# Mutations in a nanobody designed against a Moraxellaceae terminase

Target, terminase from Moraxellaceae (possibly a single domain): MAKTATQLLRRLMTKADLSNQVSALALLNARQTWSDYVDTQDNQRDWTDVQTVLTELSIIVKQICAGDCRINPETRKDLADLVTMLRHSIATGEILEPKPVPMPMPEPANDDDDGKEAA

Starting nanobody (numbered sequentially along the chain): QVQLVETGGGLVQAGGSLRLSCATSGFDFSRQLAGWYRQAPGKERELVASIDSEGLTVYADSVKGRFTISRDNAKNTISLEMNSLKPDDTAVYYCNIITTRGGIKQNWGQGTQVTVSS

The predicted pose of the binder on its target:
């Protein structure tokens, strides 16, 4: 089952068990940036935020590749999938996790049994 | 206007404790990544502890088990409880708030001196 970026980040936060503080802080920065991004309406979202998350994840990858940070093996694919997903979004313009436009509010139905065609 | 004001620094004996506090105002604190950094003379500013909007924390290896970062969203404060202090902990400690929308931007307090005597 394909996971969303939010789900992948949460798995990393809870399961990656990154062994150095540089990577752990980068993951915290990435999660916080992503949280702000997904909480923003689509037309107010900034691609800088997606690039920022990629930058923080790249710090983690660099630390792992240099042998300076260990990662729980169960989460290596989660990290790779997340990086791939974000790069694809930037390359194609696809908005990840779109925030639905609020529907127009229906009028309050003080007698709202709509069998309320008591009318 | 964003404001960060550190308090709680001072002189303490090795093995002692201090509690730093950072009062924040001028922004929505509850959604921001916060942290404490320190800078000893002749050294670069380094992370001490960080805490995100959900309460997840990161600590520098040198302070794990001795320091505790916390946040109180109702009071808009960040705290650092420092126990088992060592002379190597002597530094200026800075409160930091990171805003992330539109790129990472750091906001710093003025710093508070912590001096640990042997």
């Amino acid at each position: 089952m394909a996971k969303t970026a939010t789900q992948l980040l949460r798995r990393l936060m809870t399961k990656a068990d990154l062994s150095n503080q540089v990577s752990a802080l980068a993951l915290l920065n990435a999660r916080q940036t992503w949280s702000d991004y997904v909480d923003t309406q689509d037309n107010q979202r900034d691609w800088t935020d997606v690039q920022t998350v990629l930058t923080e994840l790249s710090i983690i990858v660099k630390q792992i590749c240099a042998g300076d940070c260990r990662i729980n093996p169960e989460t290596r694919k989660d990290l790779a999938d997340l990086v791939t997903m974000l790069r694809h979004s930037i390359a194609t313009g696809e908005i990840l996790e779109p925030k639905p436009v609020p529907m127009p509010m229906p009028e309050p139905a003080n007698d709202d049994d709509d069998g309320k065609e008591a009318a | 206007q964003v404001q960060l004001v550190e308090t709680g620094g001072g002189l303490v004996q090795a093995g002692g404790s201090l509690r730093l506090s950072c009062a924040t105002s001028g922004f929505d604190f509850s959604r921001q990544l916060a942290g404490w950094y320190r800078q000893a003379p002749g050294k670069e500013r380094e992370l001490v502890a960080s805490i995100d909007s959900e309460g997840l924390t990161v600590y520098a290896d040198s302070v794990k088990g001795r320091f505790t970062i916390s946040r109180d969203n109702a009071k808009n404060t960040i705290s650092l409880e420092m126990n088992s202090l060592k002379p190597d902990d002597t530094a200026v400690y800075y409160c930091n708030i990171i805003t992330t929308r539109g790129g990472i931007k750091q906001n710093w307090g003025q710093g508070t001196q912590v001096t640990v005597s042997s």

Binding was never measured; all structures and outcomes described here are computational predictions.

## p.Arg101Ser and p.Gly102Lys

The first mutant changed two CDR3 residues of the starting design, which served as the initial baseline. Arg101 had only grazed target Asp36, Thr40 and Asp49, while the Gly102 backbone had hydrogen-bonded to Asp49.

The mutant showed reduced predicted binding to the target. It could not be placed with confidence, so no contacts were available to explain the decline.

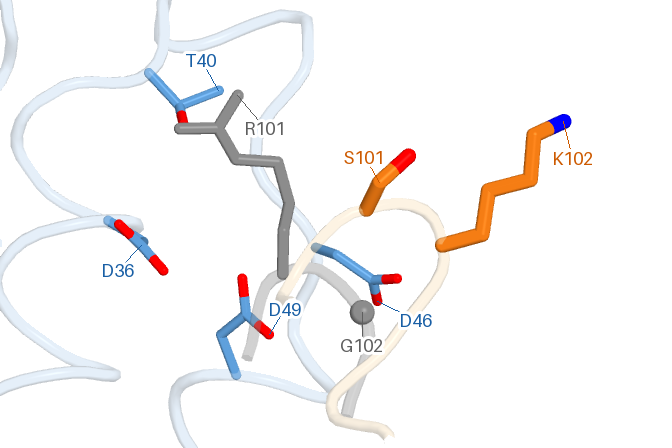
Close-up of p.Gly102Lys and p.Arg101Ser overlaid on the baseline pose near target Asp36, Thr40, Asp46 and Asp49, with old side chains gray, new ones orange and target residues blue. These views use one predicted model apiece and draw its polar contacts as dashes; a bond that most other predictions lack is treated as absent in the text.

## p.Arg31Lys and p.Arg101Ser

Here p.Arg101Ser was paired with a conservative CDR1 mutation. Binder Arg31 had formed a salt bridge with target Asp39 and a backbone hydrogen bond to Gln32.

The pair was annotated as affinity-reducing in the prediction. Again no reliable pose emerged, and the loss could not be assigned to either mutation.

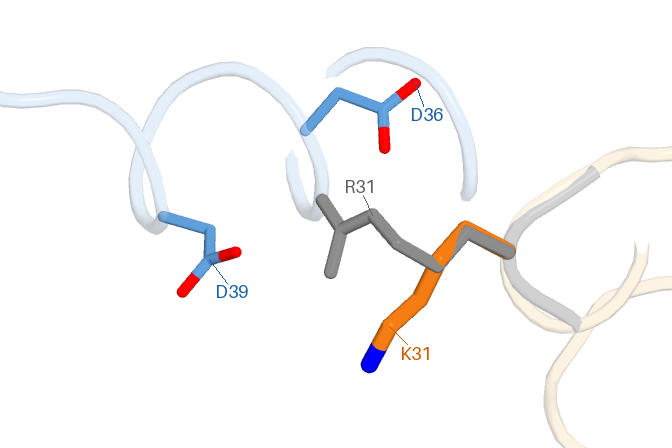
p.Arg31Lys superimposed on the baseline pose, with target Asp36 and Asp39.

## p.Arg31Thr and p.Asp52Glu

This mutant removed the charge of binder Arg31, the partner of target Asp39, and lengthened Asp52 in CDR2. Asp52 had rested against target Leu28 and formed a salt bridge with the target's own Arg31.

The model expected binding to fall, and the pose was uncertain. Threonine cannot form a salt bridge and glutamate may have displaced the carboxylate, so both charge pairs were plausibly disturbed. The starting design remained the baseline.

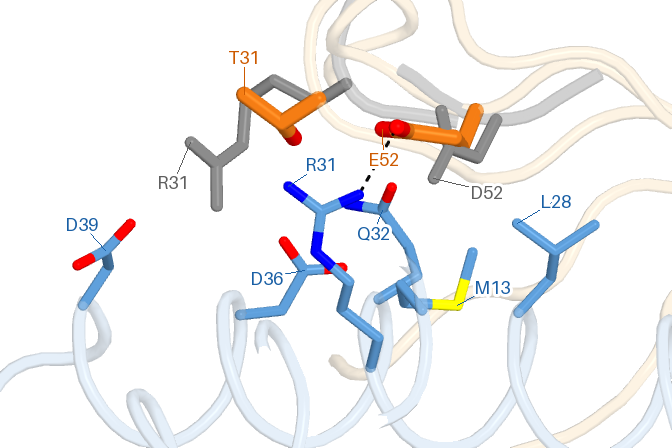
p.Asp52Glu and p.Arg31Thr among target Leu28, Arg31, Gln32 and Asp39.

## p.Arg31Lys and p.Ile98Thr

Lysine again replaced binder Arg31, which had engaged target Gln32 and Asp39. In CDR3, threonine replaced Ile98, which had brushed target Asn29.

Set against the baseline, the mutant's predicted binding was superior, and both mutations were carried forward. Lys31 kept the backbone bond to target Gln32 but lacked the salt bridge, and Thr98 made no stable contact. Binder Asp61 gained a backbone hydrogen bond to target Gln21, while binder Gly103 lost its bond to Asp49. These mixed changes did not readily explain the gain.

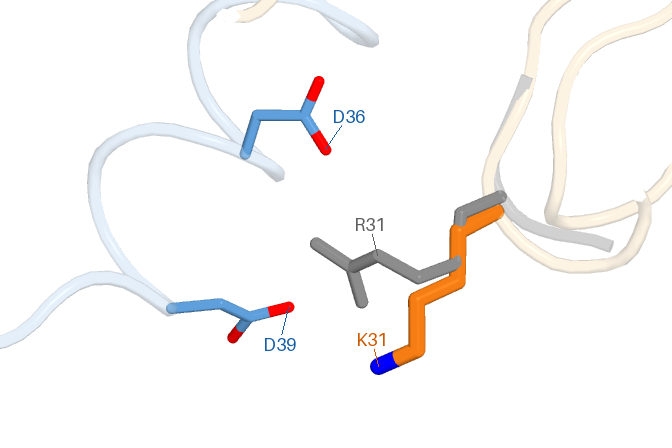
p.Arg31Lys beside target Asp36 and Asp39.

## p.Leu56Phe and p.Arg101Ser

Leu56 in CDR2 had packed against target Met13. Binder Arg101 had lain at the edge of contact with target Asp36, Thr40, Gln44 and Asp49.

As a result of these mutations, considerable predicted affinity was gained, and the mutant became the baseline. Phe56 spanned target Met13, Thr14 and Arg31, Ser101 grazed Asp36 and Asp49, and binder Lys31 now formed a salt bridge with Asp39. The broad aromatic ring probably covered this helical surface more fully than leucine had, although its contribution was not isolated.

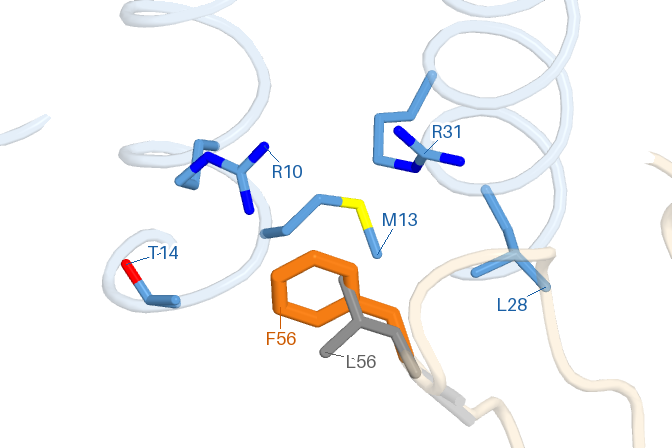
p.Leu56Phe with target Arg10, Met13, Thr14, Leu28 and Arg31.

## p.Phe56Gln and p.Ser101Tyr

Both newly changed binder positions were mutated again. Phe56 had covered target Met13, Thr14 and Arg31, and Ser101 had made little contact with Asp36 and Asp49.

In the modelled complex, the mutant bound far less favorably than the baseline. Gln56 reached only target Met13, Tyr101 remained marginal, and the salt bridge from binder Lys31 to Asp39 disappeared. A flexible polar side chain was probably a poor substitute for the ring.

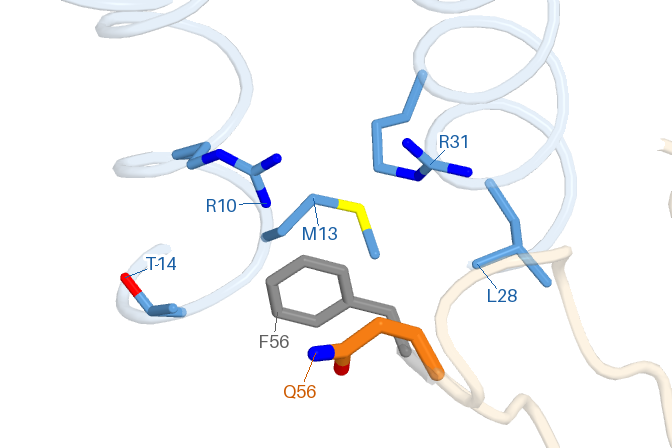
p.Phe56Gln next to target Met13, Thr14 and Arg31.

## p.Leu33Ala and p.Val58Ile

Leu33 in CDR1 had packed against target Leu28 and Gln32, and Val58 in CDR2 against Ala24, Leu25 and Leu28.

The mutant showed greatly reduced predicted binding and had no dependable pose. Both binder residues had met the same largely hydrophobic helix face, where alanine may have left a cavity or isoleucine caused crowding.

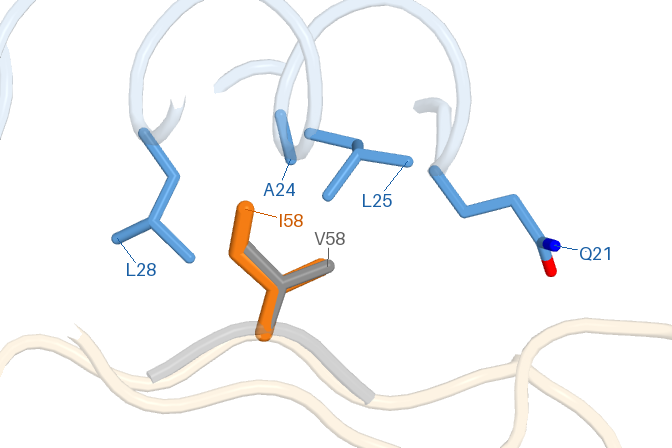
p.Val58Ile overlaid on the baseline pose, with target Gln21, Ala24, Leu25 and Leu28.

## p.Phe56Tyr and p.Tyr59Phe

One CDR2 ring gained a hydroxyl and another lost one. Phe56 had contacted target Met13, Thr14 and Arg31, whereas Tyr59 had skimmed Gln21.

The computed annotation was essentially affinity-neutral, and the baseline was retained. Each new residue reproduced its predecessor's contacts, suggesting that the ring at binder position 56 mattered more than the presence of a hydroxyl.

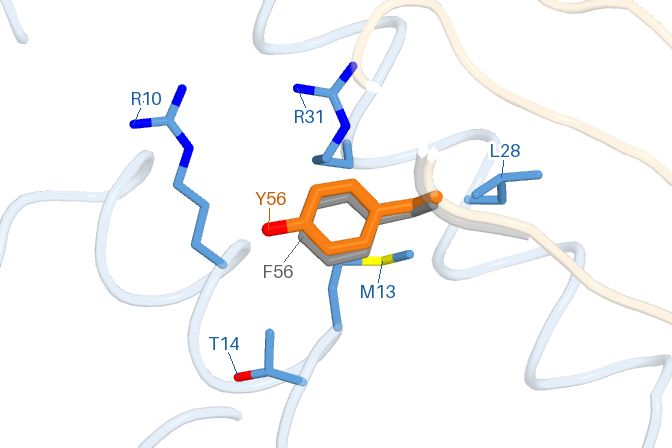
p.Phe56Tyr alongside target Met13, Thr14 and Arg31.

## p.Ser50Thr and p.Glu54Phe

In CDR2, Ser50 had lightly touched target Leu25 and Leu28. Glu54 had formed salt bridges with target Arg10 and Arg31 and also packed against the latter.

The model expected binding to fall steeply and gave no trustworthy pose. Removing the acid from between two target arginines was a likely cause, though the added methyl group of binder Thr50 may have contributed.

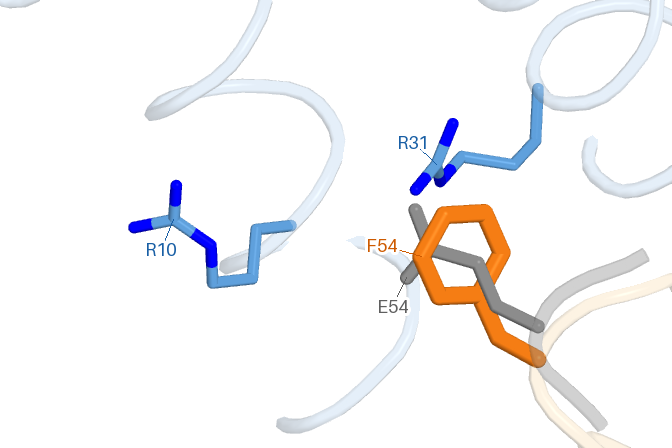
p.Glu54Phe near target Arg10 and Arg31.

## p.Val58Lys and p.Ser101Asn

Binder Val58 had nestled against target Ala24, Leu25 and Leu28, while Ser101 had been peripheral to Asp36 and Asp49.

Compared with the baseline, predicted binding was far inferior, and the placement was unreliable. Lysine would have brought a long, charged side chain onto a nonpolar patch, making it the more plausible source of the loss.

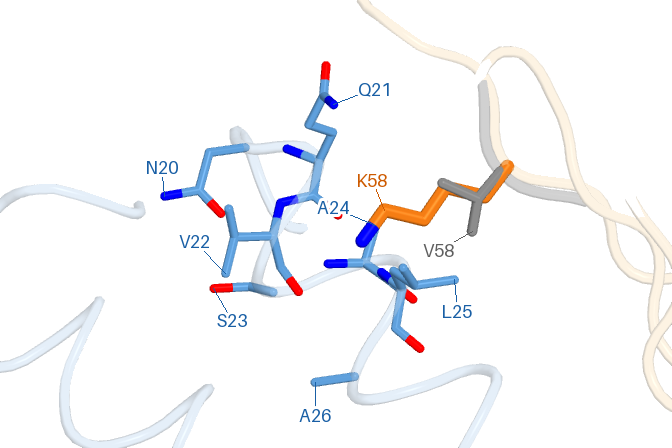
p.Val58Lys superimposed on the baseline pose beside target residues Asn20 through Ala26.

## p.Asp52Gln and p.Gly103Asp

Binder Asp52 had paired with target Arg31 and leaned on Leu28. Gly103 in CDR3 had made only faint contact with target Asp49 and Thr52.

With these mutations, much predicted affinity was lost, and no convincing pose was obtained. Glutamine could not preserve the salt bridge, and the new aspartate may have been repelled by target Asp49 or restricted the loop.

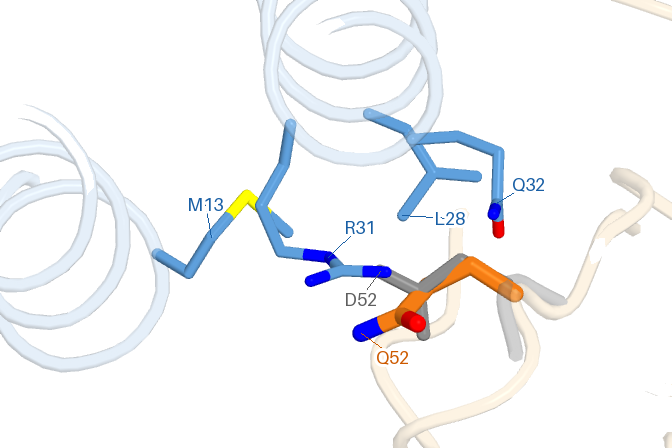
p.Asp52Gln overlaid on the baseline pose, with target Met13, Leu28, Arg31 and Gln32.

## p.Phe56Leu and p.Ser101Thr

Binder Phe56, which had spanned target Met13, Thr14 and Arg31, reverted to leucine. Threonine replaced Ser101 at the fringe of target Asp36 and Asp49.

In the modelled complex, this mutant bound much less favorably than the baseline. Leu56 retained only target Met13, while Thr101 made the same glancing contacts as serine. The reduced coverage at binder position 56 was the likelier explanation.

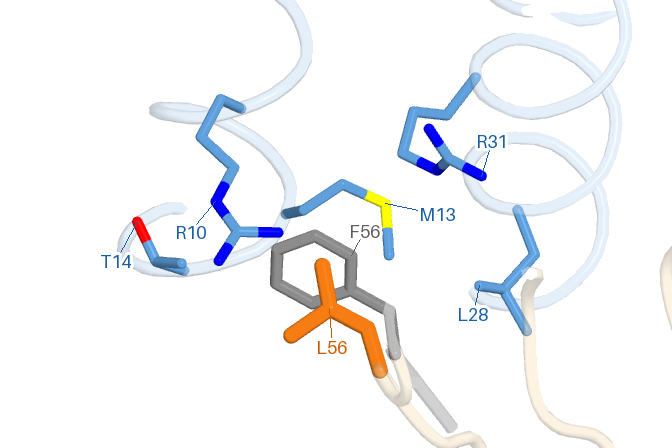
p.Phe56Leu facing target Met13, Thr14 and Arg31.

## p.Ser50Leu and p.Glu54Trp

Larger hydrophobic residues replaced binder Ser50, which had grazed target Leu25 and Leu28, and Glu54, which had bridged target Arg10 and Arg31.

The mutant showed sharply reduced predicted binding, with an uncertain pose. As with phenylalanine at binder position 54, a ring apparently could not replace the charge pairing, although crowding by Leu50 was also possible.

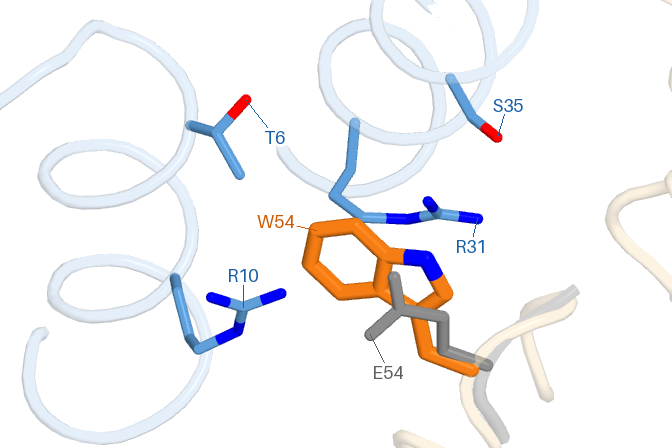
p.Glu54Trp with target Thr6, Arg10, Arg31 and Ser35.

## p.Phe56Leu and p.Thr100Val

Removal of the binder ring that covered target Met13, Thr14 and Arg31 was combined with a CDR3 mutation. Thr100 had packed against target Gln32 and Thr33 and hydrogen-bonded to Asp36.

The predicted annotation was strongly affinity-reducing. Leu56 contacted only target Met13. Val100 touched all of threonine's partners but had no hydroxyl to bond with Asp36. Binder Lys31 also lost its salt bridge to Asp39, and binder Gly102 its backbone bond to Asp49. Reduced packing and lost polar contacts may both have contributed.

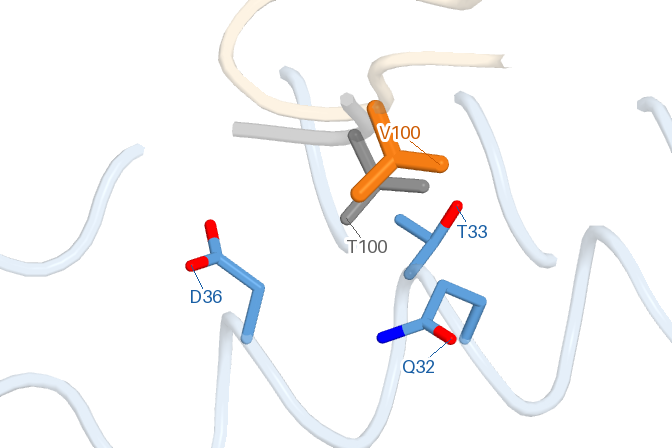
p.Thr100Val against target Gln32, Thr33 and Asp36.

## p.Leu33His and p.Ser101Lys

Binder Leu33 had lain against target Leu28 and Gln32, and Ser101 had scarcely reached Asp36 and Asp49.

The model expected binding to fall substantially. His33 kept leucine's packing partners and added a hydrogen bond to target Asn29, while Lys101 only brushed Asp36, Thr40 and Asp49. The contacts did not account for the decline, although a polar ring may have been costly to bury against target Leu28.

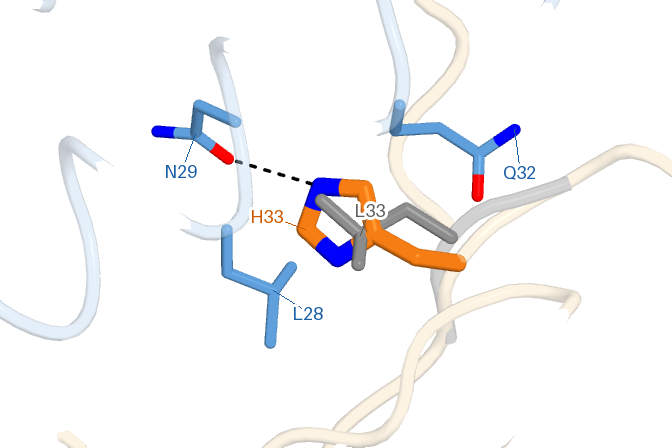
p.Leu33His among target Leu28, Asn29 and Gln32.

## p.Gly103Val and p.Ile104Val

In CDR3, Gly103 had skimmed target Asp49 and Thr52, and Ile104 had packed against Asn29, Thr52 and Glu56.

Set against the baseline, predicted binding was markedly inferior. Val103 had no persistent contact, Val104 only grazed target Thr52, and binder Thr100 lost its packing against Gln32. The shorter side chain at 104 probably lacked reach, and replacing glycine may have altered the loop's shape.

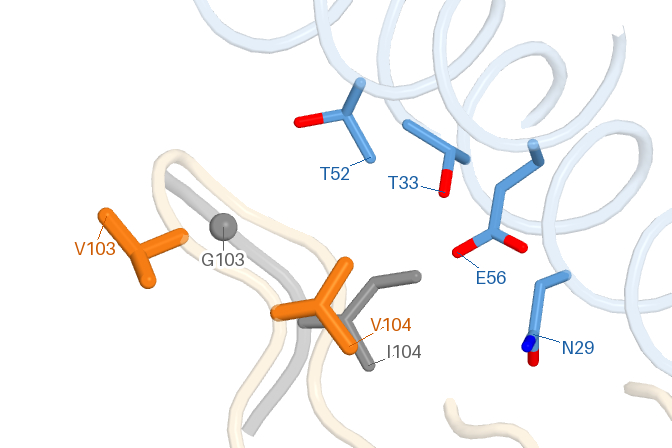
p.Ile104Val and p.Gly103Val with target Asn29, Thr33, Thr52 and Glu56.

## p.Gly102Lys and p.Ile104Tyr

Binder Gly102 had offered a backbone hydrogen bond to target Asp49, and Ile104 had rested on Asn29, Thr52 and Glu56.

As a result of the two mutations, predicted affinity was gained, and both entered the baseline. Lys102 kept the backbone bond, packed against target Asp46 and hydrogen-bonded to the Gln44 backbone. Tyr104 gave up target Asn29 but packed against Thr52 and Glu56 and hydrogen-bonded to the latter. Long hydrogen-bond donors appeared to suit this acidic region, though neither was tested alone.

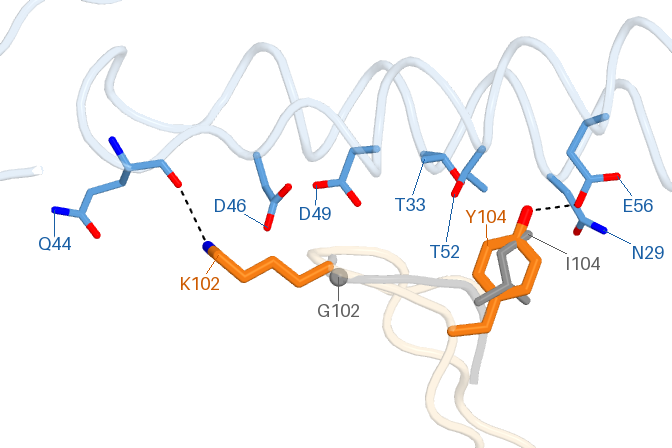
p.Ile104Tyr and p.Gly102Lys with target Gln44, Asp46, Asp49, Thr52 and Glu56.

## p.Phe56Leu and p.Thr100Val with Lys102 and Tyr104

This pair was repeated on the updated baseline. Binder Phe56 had still covered target Met13, Thr14 and Arg31, and Thr100 had contacted Gln32 and Thr33 and hydrogen-bonded to Asp36.

In the modelled complex, the mutant bound far less favorably and was not retained. Leu56 touched target Arg10 and Met13, and Val100 kept its packing without the hydrogen bond. Binder Ser101 settled against target Asp36, but Tyr104 lost its contacts with Thr52 and Glu56, suggesting that the disturbance spread along CDR3.

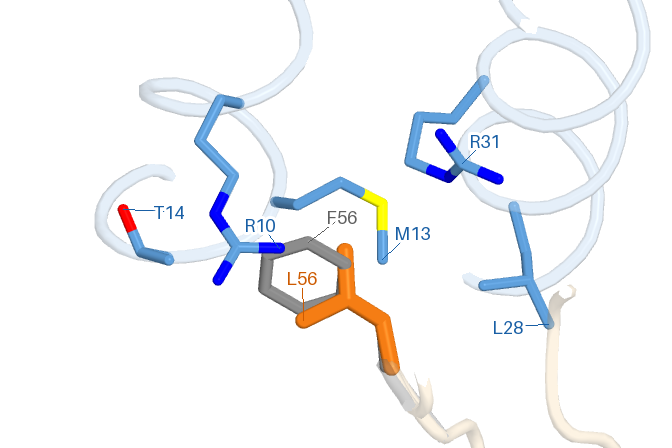
p.Phe56Leu with target Arg10, Met13, Thr14 and Arg31.

## Final design and target preferences

The best design carried p.Arg31Lys, p.Leu56Phe, p.Ile98Thr, p.Arg101Ser, p.Gly102Lys and p.Ile104Tyr. It was predicted to bind far better than the starting nanobody, with a confidently modelled interface.

Final sequence: QVQLVETGGGLVQAGGSLRLSCATSGFDFSKQLAGWYRQAPGKERELVASIDSEGFTVYADSVKGRFTISRDNAKNTISLEMNSLKPDDTAVYYCNITTTSKGYKQNWGQGTQVTVSS

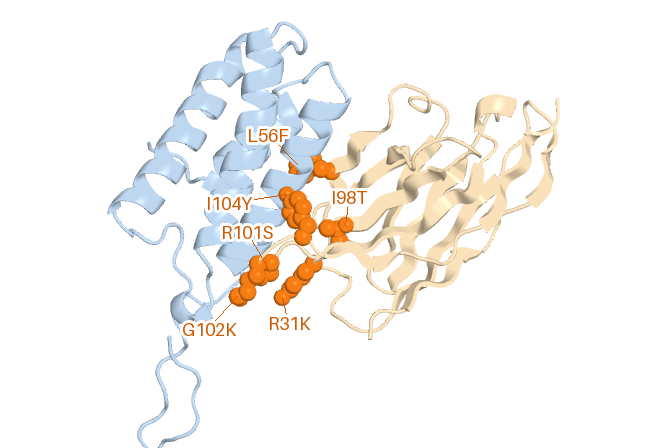
The whole final complex, with the target pale blue, the binder pale orange and side chains that differ from the start as orange spheres.

Mutations were always paired, so preferences at single positions remained inferences. On the target's nonpolar face around Ala24, Leu25 and Leu28, the predictions favored retaining the binder's aliphatic Leu33 and Val58, accompanied by the unmutated framework Leu47. They favored an aromatic ring, phenylalanine or tyrosine, at binder position 56 over target Met13, Thr14 and Arg31. Binder Asp52 and Glu54 supplied negative charge to target Arg31, with Glu54 also reaching Arg10. Binder Ser53 hydrogen-bonded to target Arg31 and Gln32, and the Asp61 backbone to Gln21.

The target's acidic residues were best met by cations and hydrogen-bond donors: binder Lys31 at Asp39, Thr100 at Asp36, Lys102 near Asp46 and Asp49, and Tyr104 at Glu56. Binder position 101 stayed peripheral, and serine sufficed there in the final design.

The predictions argued against removing the ring at binder position 56, the acids at 52 and 54 or the hydroxyl at 100. They also disfavored mutants that placed alanine or histidine at 33, isoleucine or lysine at 58, or a shorter side chain at 104, and those that enlarged the binder's Ser50 or Gly103.